# Antibody mutations at a loop-rich site on an Escherichia DUF1076 protein

A surface built largely from loops poses a mixed chemical problem: exposed backbone needs hydrogen-bond partners, while neighbouring nonpolar side chains need cover from water. This site on a DUF1076 domain-containing protein from Escherichia presented both to an antibody Fv, along with charged residues.

Nothing was measured; all structures and outcomes here were computed predictions.

Target: DNNYFQSVMAEHRENKTGNKILMEKINSCVFGTDSNHFSCPESFLTCPITLDTPANGVFMRNSQGAEICSLYDKDALVQLVETGGAHPLSREPITESMIMRKDECHFDTKREAFCCK

Starting antibody: VH: QVQLVQSGAEVKKPGASVKVSCKGSGYTFFTSIMHWVRQAPGQRLEWIGEIDVLERVARYNQKFKGRVTLTVDISASTAYMELSSLRSEDTAVYYCARSRNNVLFIAIWGQGTLVTVSS VL: DVVMTQSPLSLPVTPGEPASISCRSSQSLPNILGNIPLNWYLQKPGQSPQLLIYGASRRYSGVPDRFSGSGSGTDFTLKISRVEAEDVGVYYCMQDLQLPFTFGQGTKVEIK

Structure prediction before any mutation:
């Protein structure tokens, strides 16, 4: 009983630390979408979670290691991470490496999608 | 106008394979997640799997693992579903359906392809 | 797998009357800023499914405002405020939280 409780508390502590690192990455990558000029139709600025154009956006890869990324509403992404939710598109765990800076992404007009390196 | 047009009805014997095609138009095929869903007579809809067209990554309902293969031909704007080792219970209408790779919901559906498996 | 359970399975209605369809999921579907991974489809006779509601409560483009969705947790409802003849068909709920995506049994709405 005491060993079980200690195991549960250690696991909880690990989850909080991982979320903190992921949250810090999200906050460092957020940008205001109104102040940016993307060479794309506005329909490509739709957040997969909220289905609206975010005022404060963050790019996230569509799956682990994917070249294609999508623009997310920062608050929605934070809420998803805080509740332990899976990636909305790939259903994978959300990882720090999926969160991209604005300058790492561009709209590819041939593919009609955001791409990241 | 966004459309998904599927190949025609098929009649197959048990043990055979079937390959259904799904040609898309009116949108950029690259940024699609193509889903496949079937409906046996009088039964609910059943998700078979999906393929991310650009990344060529397929994910399957475990129920069909080993019997279904999803592929794409980007130059033809066409997705394919091949189901092997057919059984009578595979008799169903097979739908392709599309979600955009930045949107969660599946909105655009093909007209369906009836596959009949009988001896 | 997340099991989706609908009721009723058959719903005869008179034109102009309201209709209500329930859907229950075997596990909670999270709410992220008003987006819940629960969708509603209508399959009219002889046709492929068409999306009505996504995110539990958001109407898809072109869907009349007589259709509305609500619910949270494990319990969801689709309402039709005034059924029209064109609304006949089978209604399905579907979860897109996790793979495999799963559908309810369907609710057949028909004019009596």
């Amino acid at each position: 009983d005491n060993n079980y409780f200690q195991s549960v508390m250690a696991e909880h502590r690990e989850n909080k630390t991982g979320n903190k690192i992921l949250m810090e990455k999200i906050n460092s990558c957020v940008f205001g979408t109104d102040s940016n000029h993307f060479s794309c139709p506005e329909s490509f600025l739709t957040c997969p979670i909220t289905l609206d154009t975010p005022a404060n956006g963050v790019f996230m890869r569509n799956s682990q290691g994917a070249e294609i990324c999508s623009l997310y509403d920062k608050d929605a992404l934070v809420q998803l991470v805080e509740t332990g939710g899976a990636h909305p598109l790939s259903r994978e765990p959300i990882t720090e490496s999926m969160i991209m800076r604005k300058d790492e992404c561009h709209f590819d007009t041939k593919r009609e999608a955001f791409c990241c390196k | 106008q966004v459309q998904l047009v599927q190949s025609g009805a098929e009649v197959k014997k048990p043990g055979a394979s079937v390959k259904v095609s799904c040609k898309g138009s009116g949108y950029t095929f690259f940024t699609s997640i193509m889903h496949w869903v079937r409906q046996a007579p009088g039964q609910r809809l059943e998700w078979i799997g999906e393929i991310d067209v650009l990344e060529r990554v397929a994910r399957y309902n475990q129920k069909f693992k080993g019997r279904v293969t999803l592929t794409v031909d980007i130059s033809a704007s066409t997705a394919y579903m091949e189901l092997s080792s057919l059984r009578s219970e595979d008799t169903a209408v097979y739908y392709c359906a599309r979600s955009r790779n930045n949107v969660l919901f599946i909105a655009i559906w093909g007209q369906g392809t009836l596959v009949t498996v009988s001896s | 797998d997340v099991v989706m359970t609908q009721s009723p399975l058959s719903l005869p209605v008179t034109p102009g009357e309201p209709a209500s369809i329930s859907c229950r999921s075997s596990q909670s579907l999270p709410n992220i800023l008003g987006n819940i991974p629960l969708n509603w489809y209508l399959q009219k006779p002889g046709q492929s499914p068409q999306l009505l509601i996504y995110g539990a409560s958001r109407r898809y483009s072109g869907v009349p405002d007589r259709f509305s969705g609500s619910g949270s947790g494990t319990d969801f409802t689709l309402k039709i405020s005034r059924v029209e003849a064109e609304d006949v068909g089978v209604y399905y709920c579907m979860q897109d939280l996790q793979l495999p995506f799963t559908f309810g049994q369907g609710t057949k709405v028909e004019i009596k």

Numbering is sequential along each chain. Each mutant was compared with the parent, the best design up to that point.

## Heavy-chain N101P + light-chain L33Y + Y54L + D96W

These mutations appeared to impair predicted binding. In the parent, heavy-chain Asn101 and light-chain Asp96 made backbone hydrogen bonds to target Asn62 and Arg91, respectively. Proline lacks an amide hydrogen and might have disturbed the former, but the mutant could not be placed reliably.

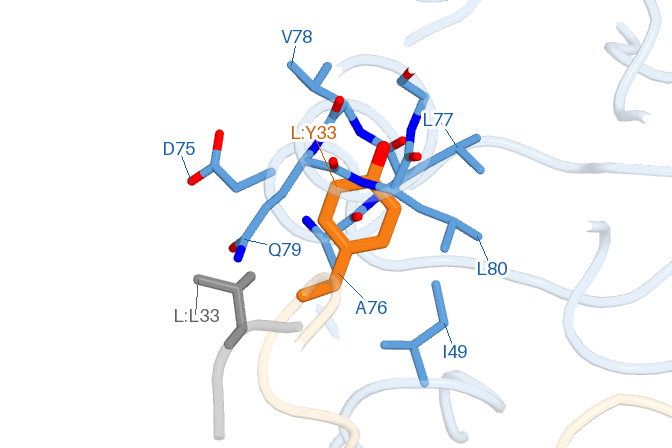
Light-chain L33Y overlaid on the parent's pose, with the old side chain gray, the new orange, and target residues including Asp75, Ala76 and Gln79 blue. These views use one predicted model apiece and draw its polar contacts as dashes; the text counts only contacts that most of the models share.

## Heavy-chain R100I + L104F + light-chain L33V + F101Y

Of parent and mutant, the better predicted binder was the parent. Its heavy-chain Arg100 lay against target Phe44, and its light-chain Leu33 against target Asp75, Ala76 and Gln79. Shorter, beta-branched replacements may have fitted poorly, although their positions were uncertain.

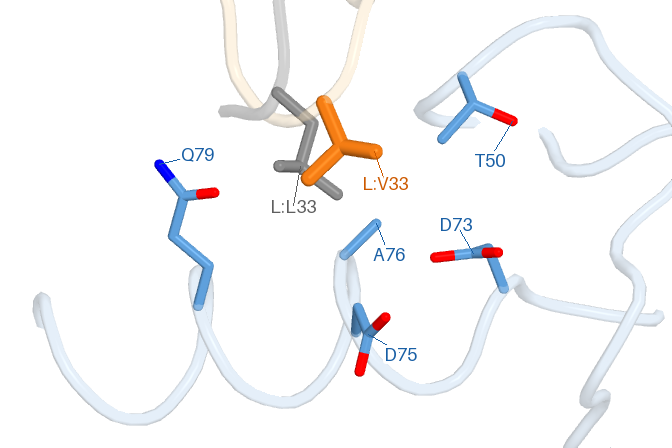
Light-chain L33V near target Asp75, Ala76 and Gln79.

## Heavy-chain R100L + L104I + light-chain N31T + Q98Y

This combination likely disfavored complex formation, as modelled. Heavy-chain Leu104 had covered target Pro88 and Leu89, while light-chain Asn31 made a backbone hydrogen bond to target Gln79. Branching nearer the backbone could have disturbed either, but no dependable structure emerged.

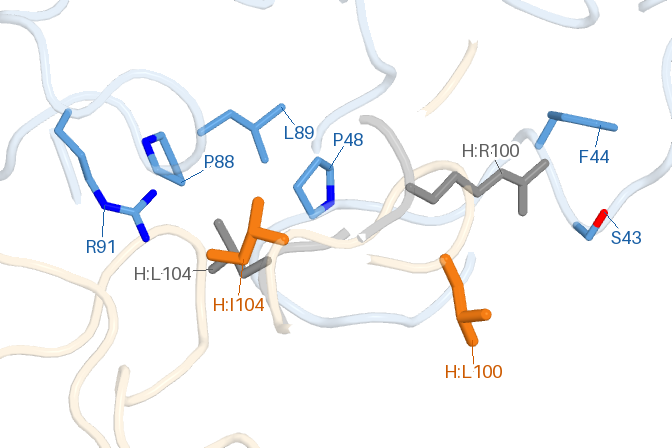
Heavy-chain L104I + R100L overlaid on the parent's pose, near target Phe44, Pro88 and Leu89.

## Heavy-chain T31H + L54T + L104Y + light-chain L97E

Modelled with the target, this mutant seemed no different as a binder, and the parent stayed. Heavy-chain Thr31 and Leu54 had rested against target Ala113 and Ile68, respectively. The new contacts were unresolved, leaving the tie unexplained.

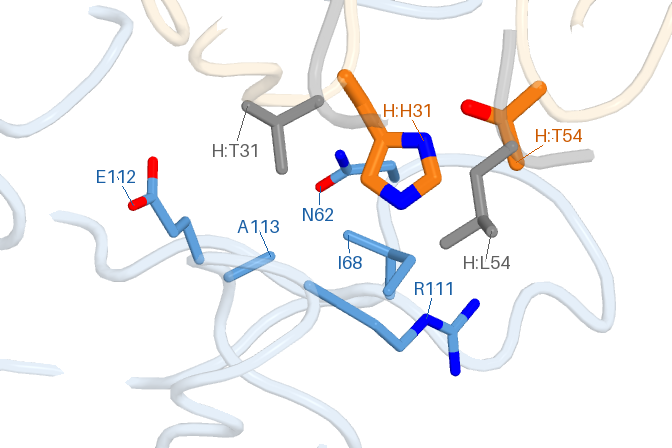
Heavy-chain T31H + L54T near target Ile68, Glu112 and Ala113.

## Heavy-chain R59Y

R59Y appeared to weaken predicted binding. Heavy-chain Arg59, in CDR-H2, had only grazed target Ser63 and Ser90. A flexible hydrogen-bond donor may suit these polar loops better than a rigid ring, though the tyrosine's placement was uncertain.

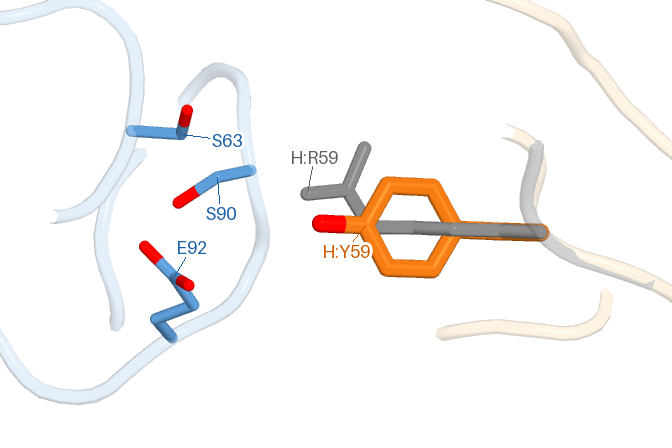
Heavy-chain R59Y overlaid on the parent's pose, near target Ser63, Ser90 and Glu92.

## Heavy-chain F30Q + N102F + light-chain R58V + L99W

Between this mutant and the parent, the parent was expected to bind better. Light-chain Arg58 had formed a salt bridge with target Asp52 and a hydrogen bond to the target's Thr50 backbone. Valine's side chain can make neither, but with several mutations and no trustworthy structure, the cause remained open.

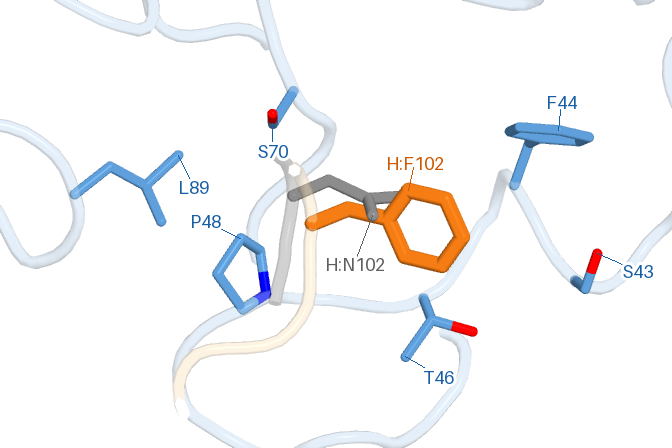
Heavy-chain N102F near target Phe44, Thr46 and Pro48.

## Heavy-chain R100Q + N101R + V103Y + L104P

These CDR-H3 mutations likely favored complex formation, by a large predicted margin, and the mutant became the parent.

Heavy-chain Val103 had leaned on target Leu51; tyrosine instead reached target Ser43 and Thr46, hydrogen-bonding to the latter. Heavy-chain Pro104 kept leucine's contact with target Leu89 and exchanged target Pro88 for Pro48. The unchanged heavy-chain Asn102 gained a hydrogen bond to the target's Thr46 backbone.

There were losses too: heavy-chain position 100 left target Phe44, and heavy-chain position 101 gave up its backbone bond to target Asn62. Proline restricts backbone motion and may have held the loop in a better-fitting shape, but no mutation was tested alone.

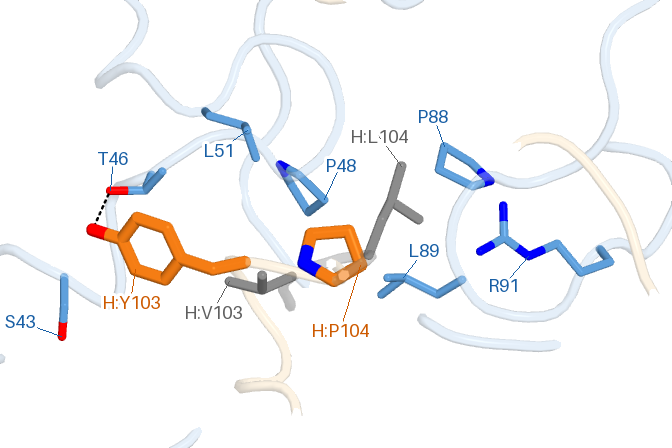
Heavy-chain L104P + V103Y near target Ser43, Thr46, Pro48 and Leu89.

## Heavy-chain F30L

In the modelled complex, the F30L mutant seemed a stronger binder, and it became the parent. In CDR-H1, phenylalanine had contacted target Arg111 and Glu112, whereas leucine kept only Arg111. Neighbouring heavy-chain Thr31 shifted from target Glu112 to Phe44. The smaller side chain perhaps let the loop settle more comfortably.

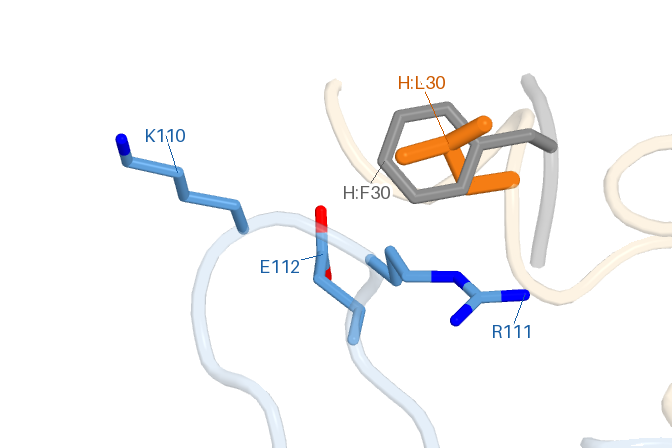
Heavy-chain F30L near target Lys110, Arg111 and Glu112.

## Heavy-chain N102S + Y103H + light-chain L33I + L99I

These mutations appeared to have little effect on predicted binding and were not kept. Heavy-chain Ser102 and His103 lacked their predecessors' hydrogen bonds to target Thr46; the serine still touched it, while the histidine turned to target Leu51. Light-chain Ile33 stayed against target Asp75 and Ala76, and light-chain Ile99 loosened from target Arg91. The tie suggested that those hydrogen bonds were replaceable.

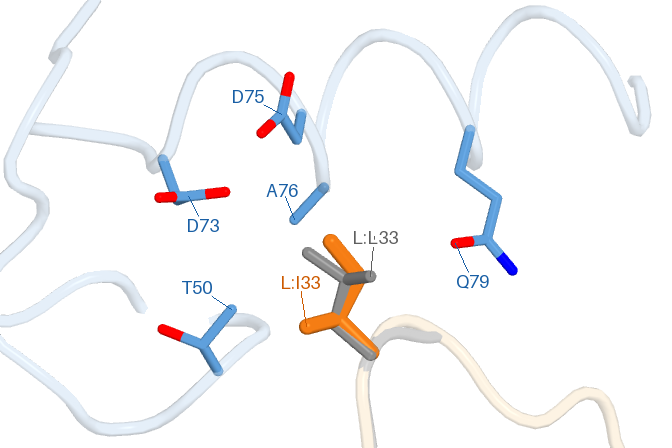
Light-chain L33I near target Thr50, Asp75 and Ala76.

## Heavy-chain T28S + L54A + Q100R + light-chain L33G

Of the two designs, the better predicted binder was the mutant, which became the parent. Heavy-chain Ser28 hydrogen-bonded to target Glu112, where threonine had held no lasting contact. Light-chain Gly33 traded leucine's contacts with target Thr50, Asp75 and Ala76 for a backbone hydrogen bond to target Gln79.

Heavy-chain Ala54 largely withdrew from target Ile68 and Arg111, and the restored heavy-chain Arg100 merely brushed target Ser43. Smaller residues may have eased the approach of polar groups, but their individual contributions were not separated.

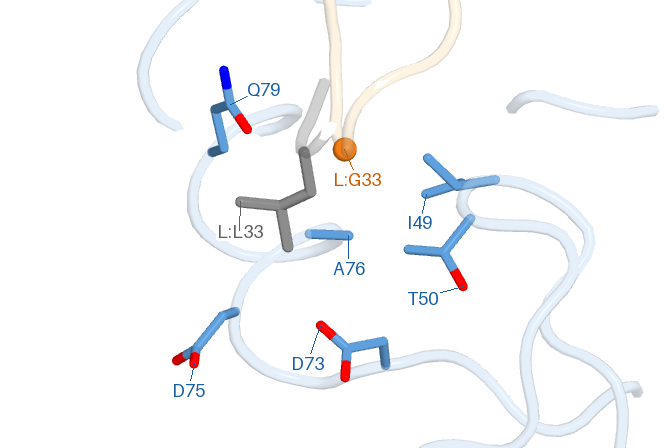
Light-chain L33G near target Asp75, Ala76 and Gln79.

## Heavy-chain L30V + T31I + R100Y + light-chain L99Q

This set likely disfavored complex formation, and the computed loss was large. Heavy-chain Val30 retained only a faint contact with target Arg111, as did heavy-chain Ile31 with target Phe44 and light-chain Gln99 with target Arg91. Heavy-chain Tyr100 found no stable partner, and heavy-chain Ser28 lost its bond to target Glu112. Together, the changes suggested a poorly seated CDR-H1.

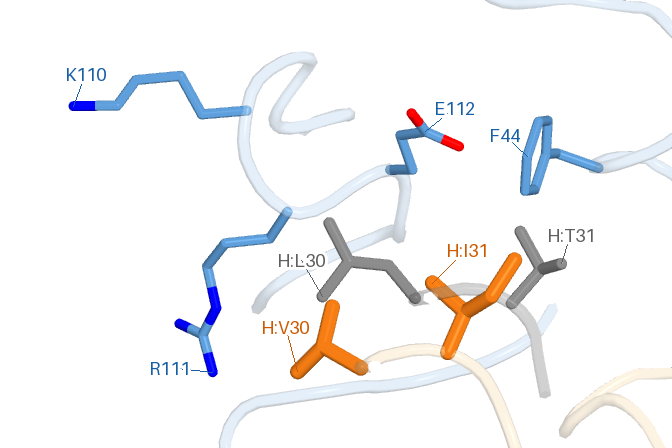
Heavy-chain T31I + L30V near target Phe44, Arg111 and Glu112.

## Heavy-chain L30F + Y103V + P104L + light-chain G33L

Modelled with the target, this partial return to the starting sequence seemed a far weaker binder. Heavy-chain Val103 lost the hydrogen bond to target Thr46, heavy-chain Leu104 moved from target Pro48 back to Pro88, and light-chain Leu33 lost the bond to target Gln79. Heavy-chain Phe30 only skimmed the target. Light-chain Arg58 regained its salt bridge with target Asp52, which apparently could not compensate.

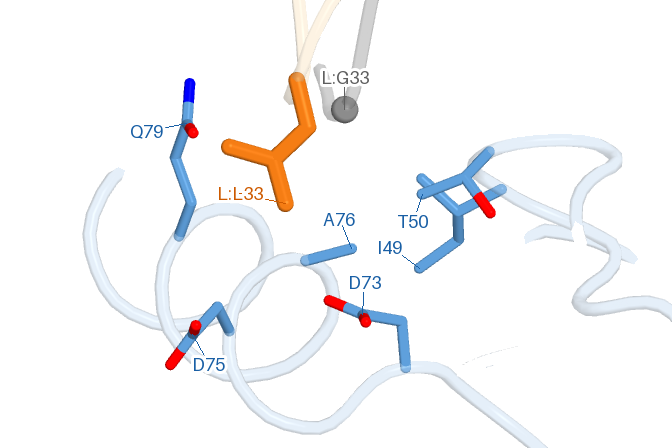
Light-chain G33L near target Thr50, Ala76 and Gln79.

## Heavy-chain T31Y + E55Y + light-chain N31V + N35W

These mutations appeared to impair predicted binding severely. Heavy-chain Thr31 and Glu55 had met target Phe44 and Ile68, respectively, while light-chain Asn31 and Asn35 hydrogen-bonded to target Gln79 and the Ile49 backbone. Bulky aromatic rings may have crowded these contacts, but the mutant's structure was too uncertain to tell.

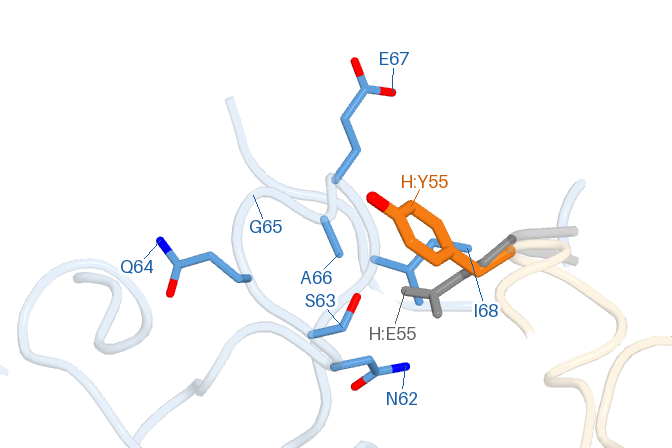
Heavy-chain E55Y near target Asn62, Ala66 and Ile68.

## Heavy-chain R56G

Of the parent and the R56G mutant, neither was predicted to bind better, so the parent stayed. Neither arginine nor glycine at this CDR-H2 position engaged the target consistently, which plausibly explained the tie.

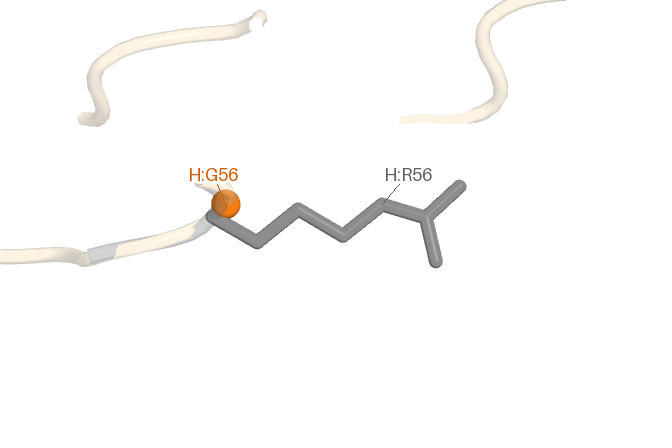
Heavy-chain R56G, with no target residue close enough to draw.

## Heavy-chain T31S + Y103I + light-chain N31D + L99F

As modelled, these mutations likely left complex formation unaffected, and they were not kept. Heavy-chain Ser31 still met target Phe44, and heavy-chain Ile103 touched target Thr46 without tyrosine's hydrogen bond. Light-chain Asp31 preserved the backbone bond to target Gln79. Light-chain Phe99 stayed against target Arg91, to which light-chain Leu97 gained a backbone hydrogen bond. Largely conserved contacts probably accounted for the result.

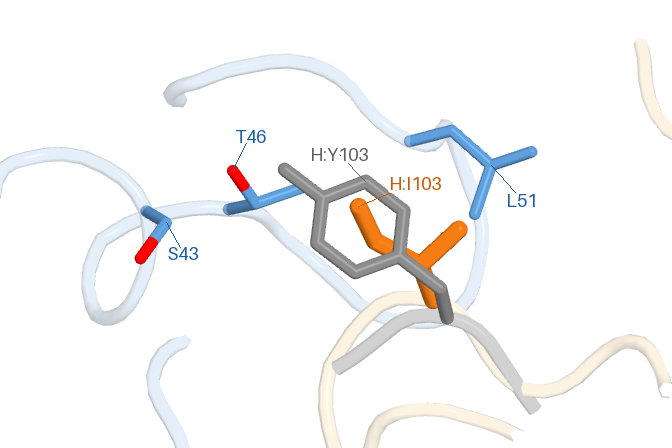
Heavy-chain Y103I near target Ser43, Thr46 and Leu51.

## The final design and what the target wanted

The best design carried heavy-chain T28S + F30L + L54A + N101R + V103Y + L104P and light-chain L33G. It was predicted to bind far better than the start, with a confidently modelled interface.

Final antibody: VH: QVQLVQSGAEVKKPGASVKVSCKGSGYSFLTSIMHWVRQAPGQRLEWIGEIDVAERVARYNQKFKGRVTLTVDISASTAYMELSSLRSEDTAVYYCARSRRNYPFIAIWGQGTLVTVSS VL: DVVMTQSPLSLPVTPGEPASISCRSSQSLPNIGGNIPLNWYLQKPGQSPQLLIYGASRRYSGVPDRFSGSGSGTDFTLKISRVEAEDVGVYYCMQDLQLPFTFGQGTKVEIK

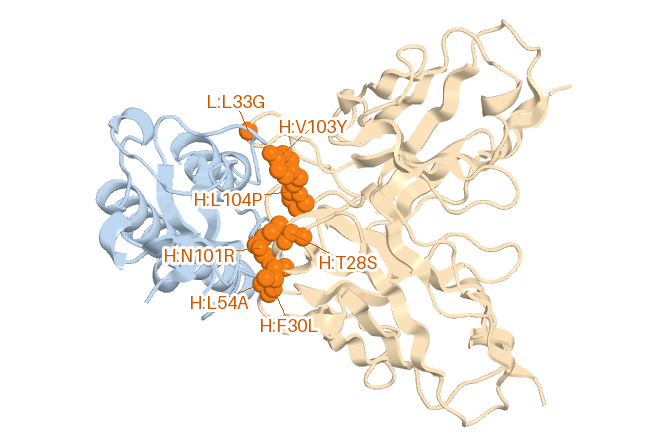
The whole final complex, with the target pale blue, the antibody pale orange and side chains differing from the start as orange spheres.

The predictions favored a CDR-H3 fitted closely to the target's loops: heavy-chain Asn102 and Tyr103 at target Thr46, compact heavy-chain Pro104 against target Pro48 and Leu89, and aromatic heavy-chain Phe105 on target Leu51. Histidine and isoleucine were tolerated at heavy-chain position 103 within combinations.

Elsewhere on the heavy chain, they favored leucine over phenylalanine at position 30, small hydroxyl-bearing residues at 28 and 31 facing target Glu112 and Phe44, and arginine at 59 bonding to the target's Ser90 backbone. On the light chain, the favored design placed nonpolar Ile32 against target Ile49 and Leu80, glycine at 33 beside target Gln79, and polar Asn35 at the target's Ile49 backbone. Light-chain Leu99 and Phe101 gave target Arg91 nonpolar cover.

The predictions disfavored tyrosine at heavy-chain position 59. Less certainly, because the mutations came in groups, they argued against beta-branched hydrophobic residues at heavy-chain positions 30 and 31, and large rings at heavy-chain 31 and 55 or light-chain 35.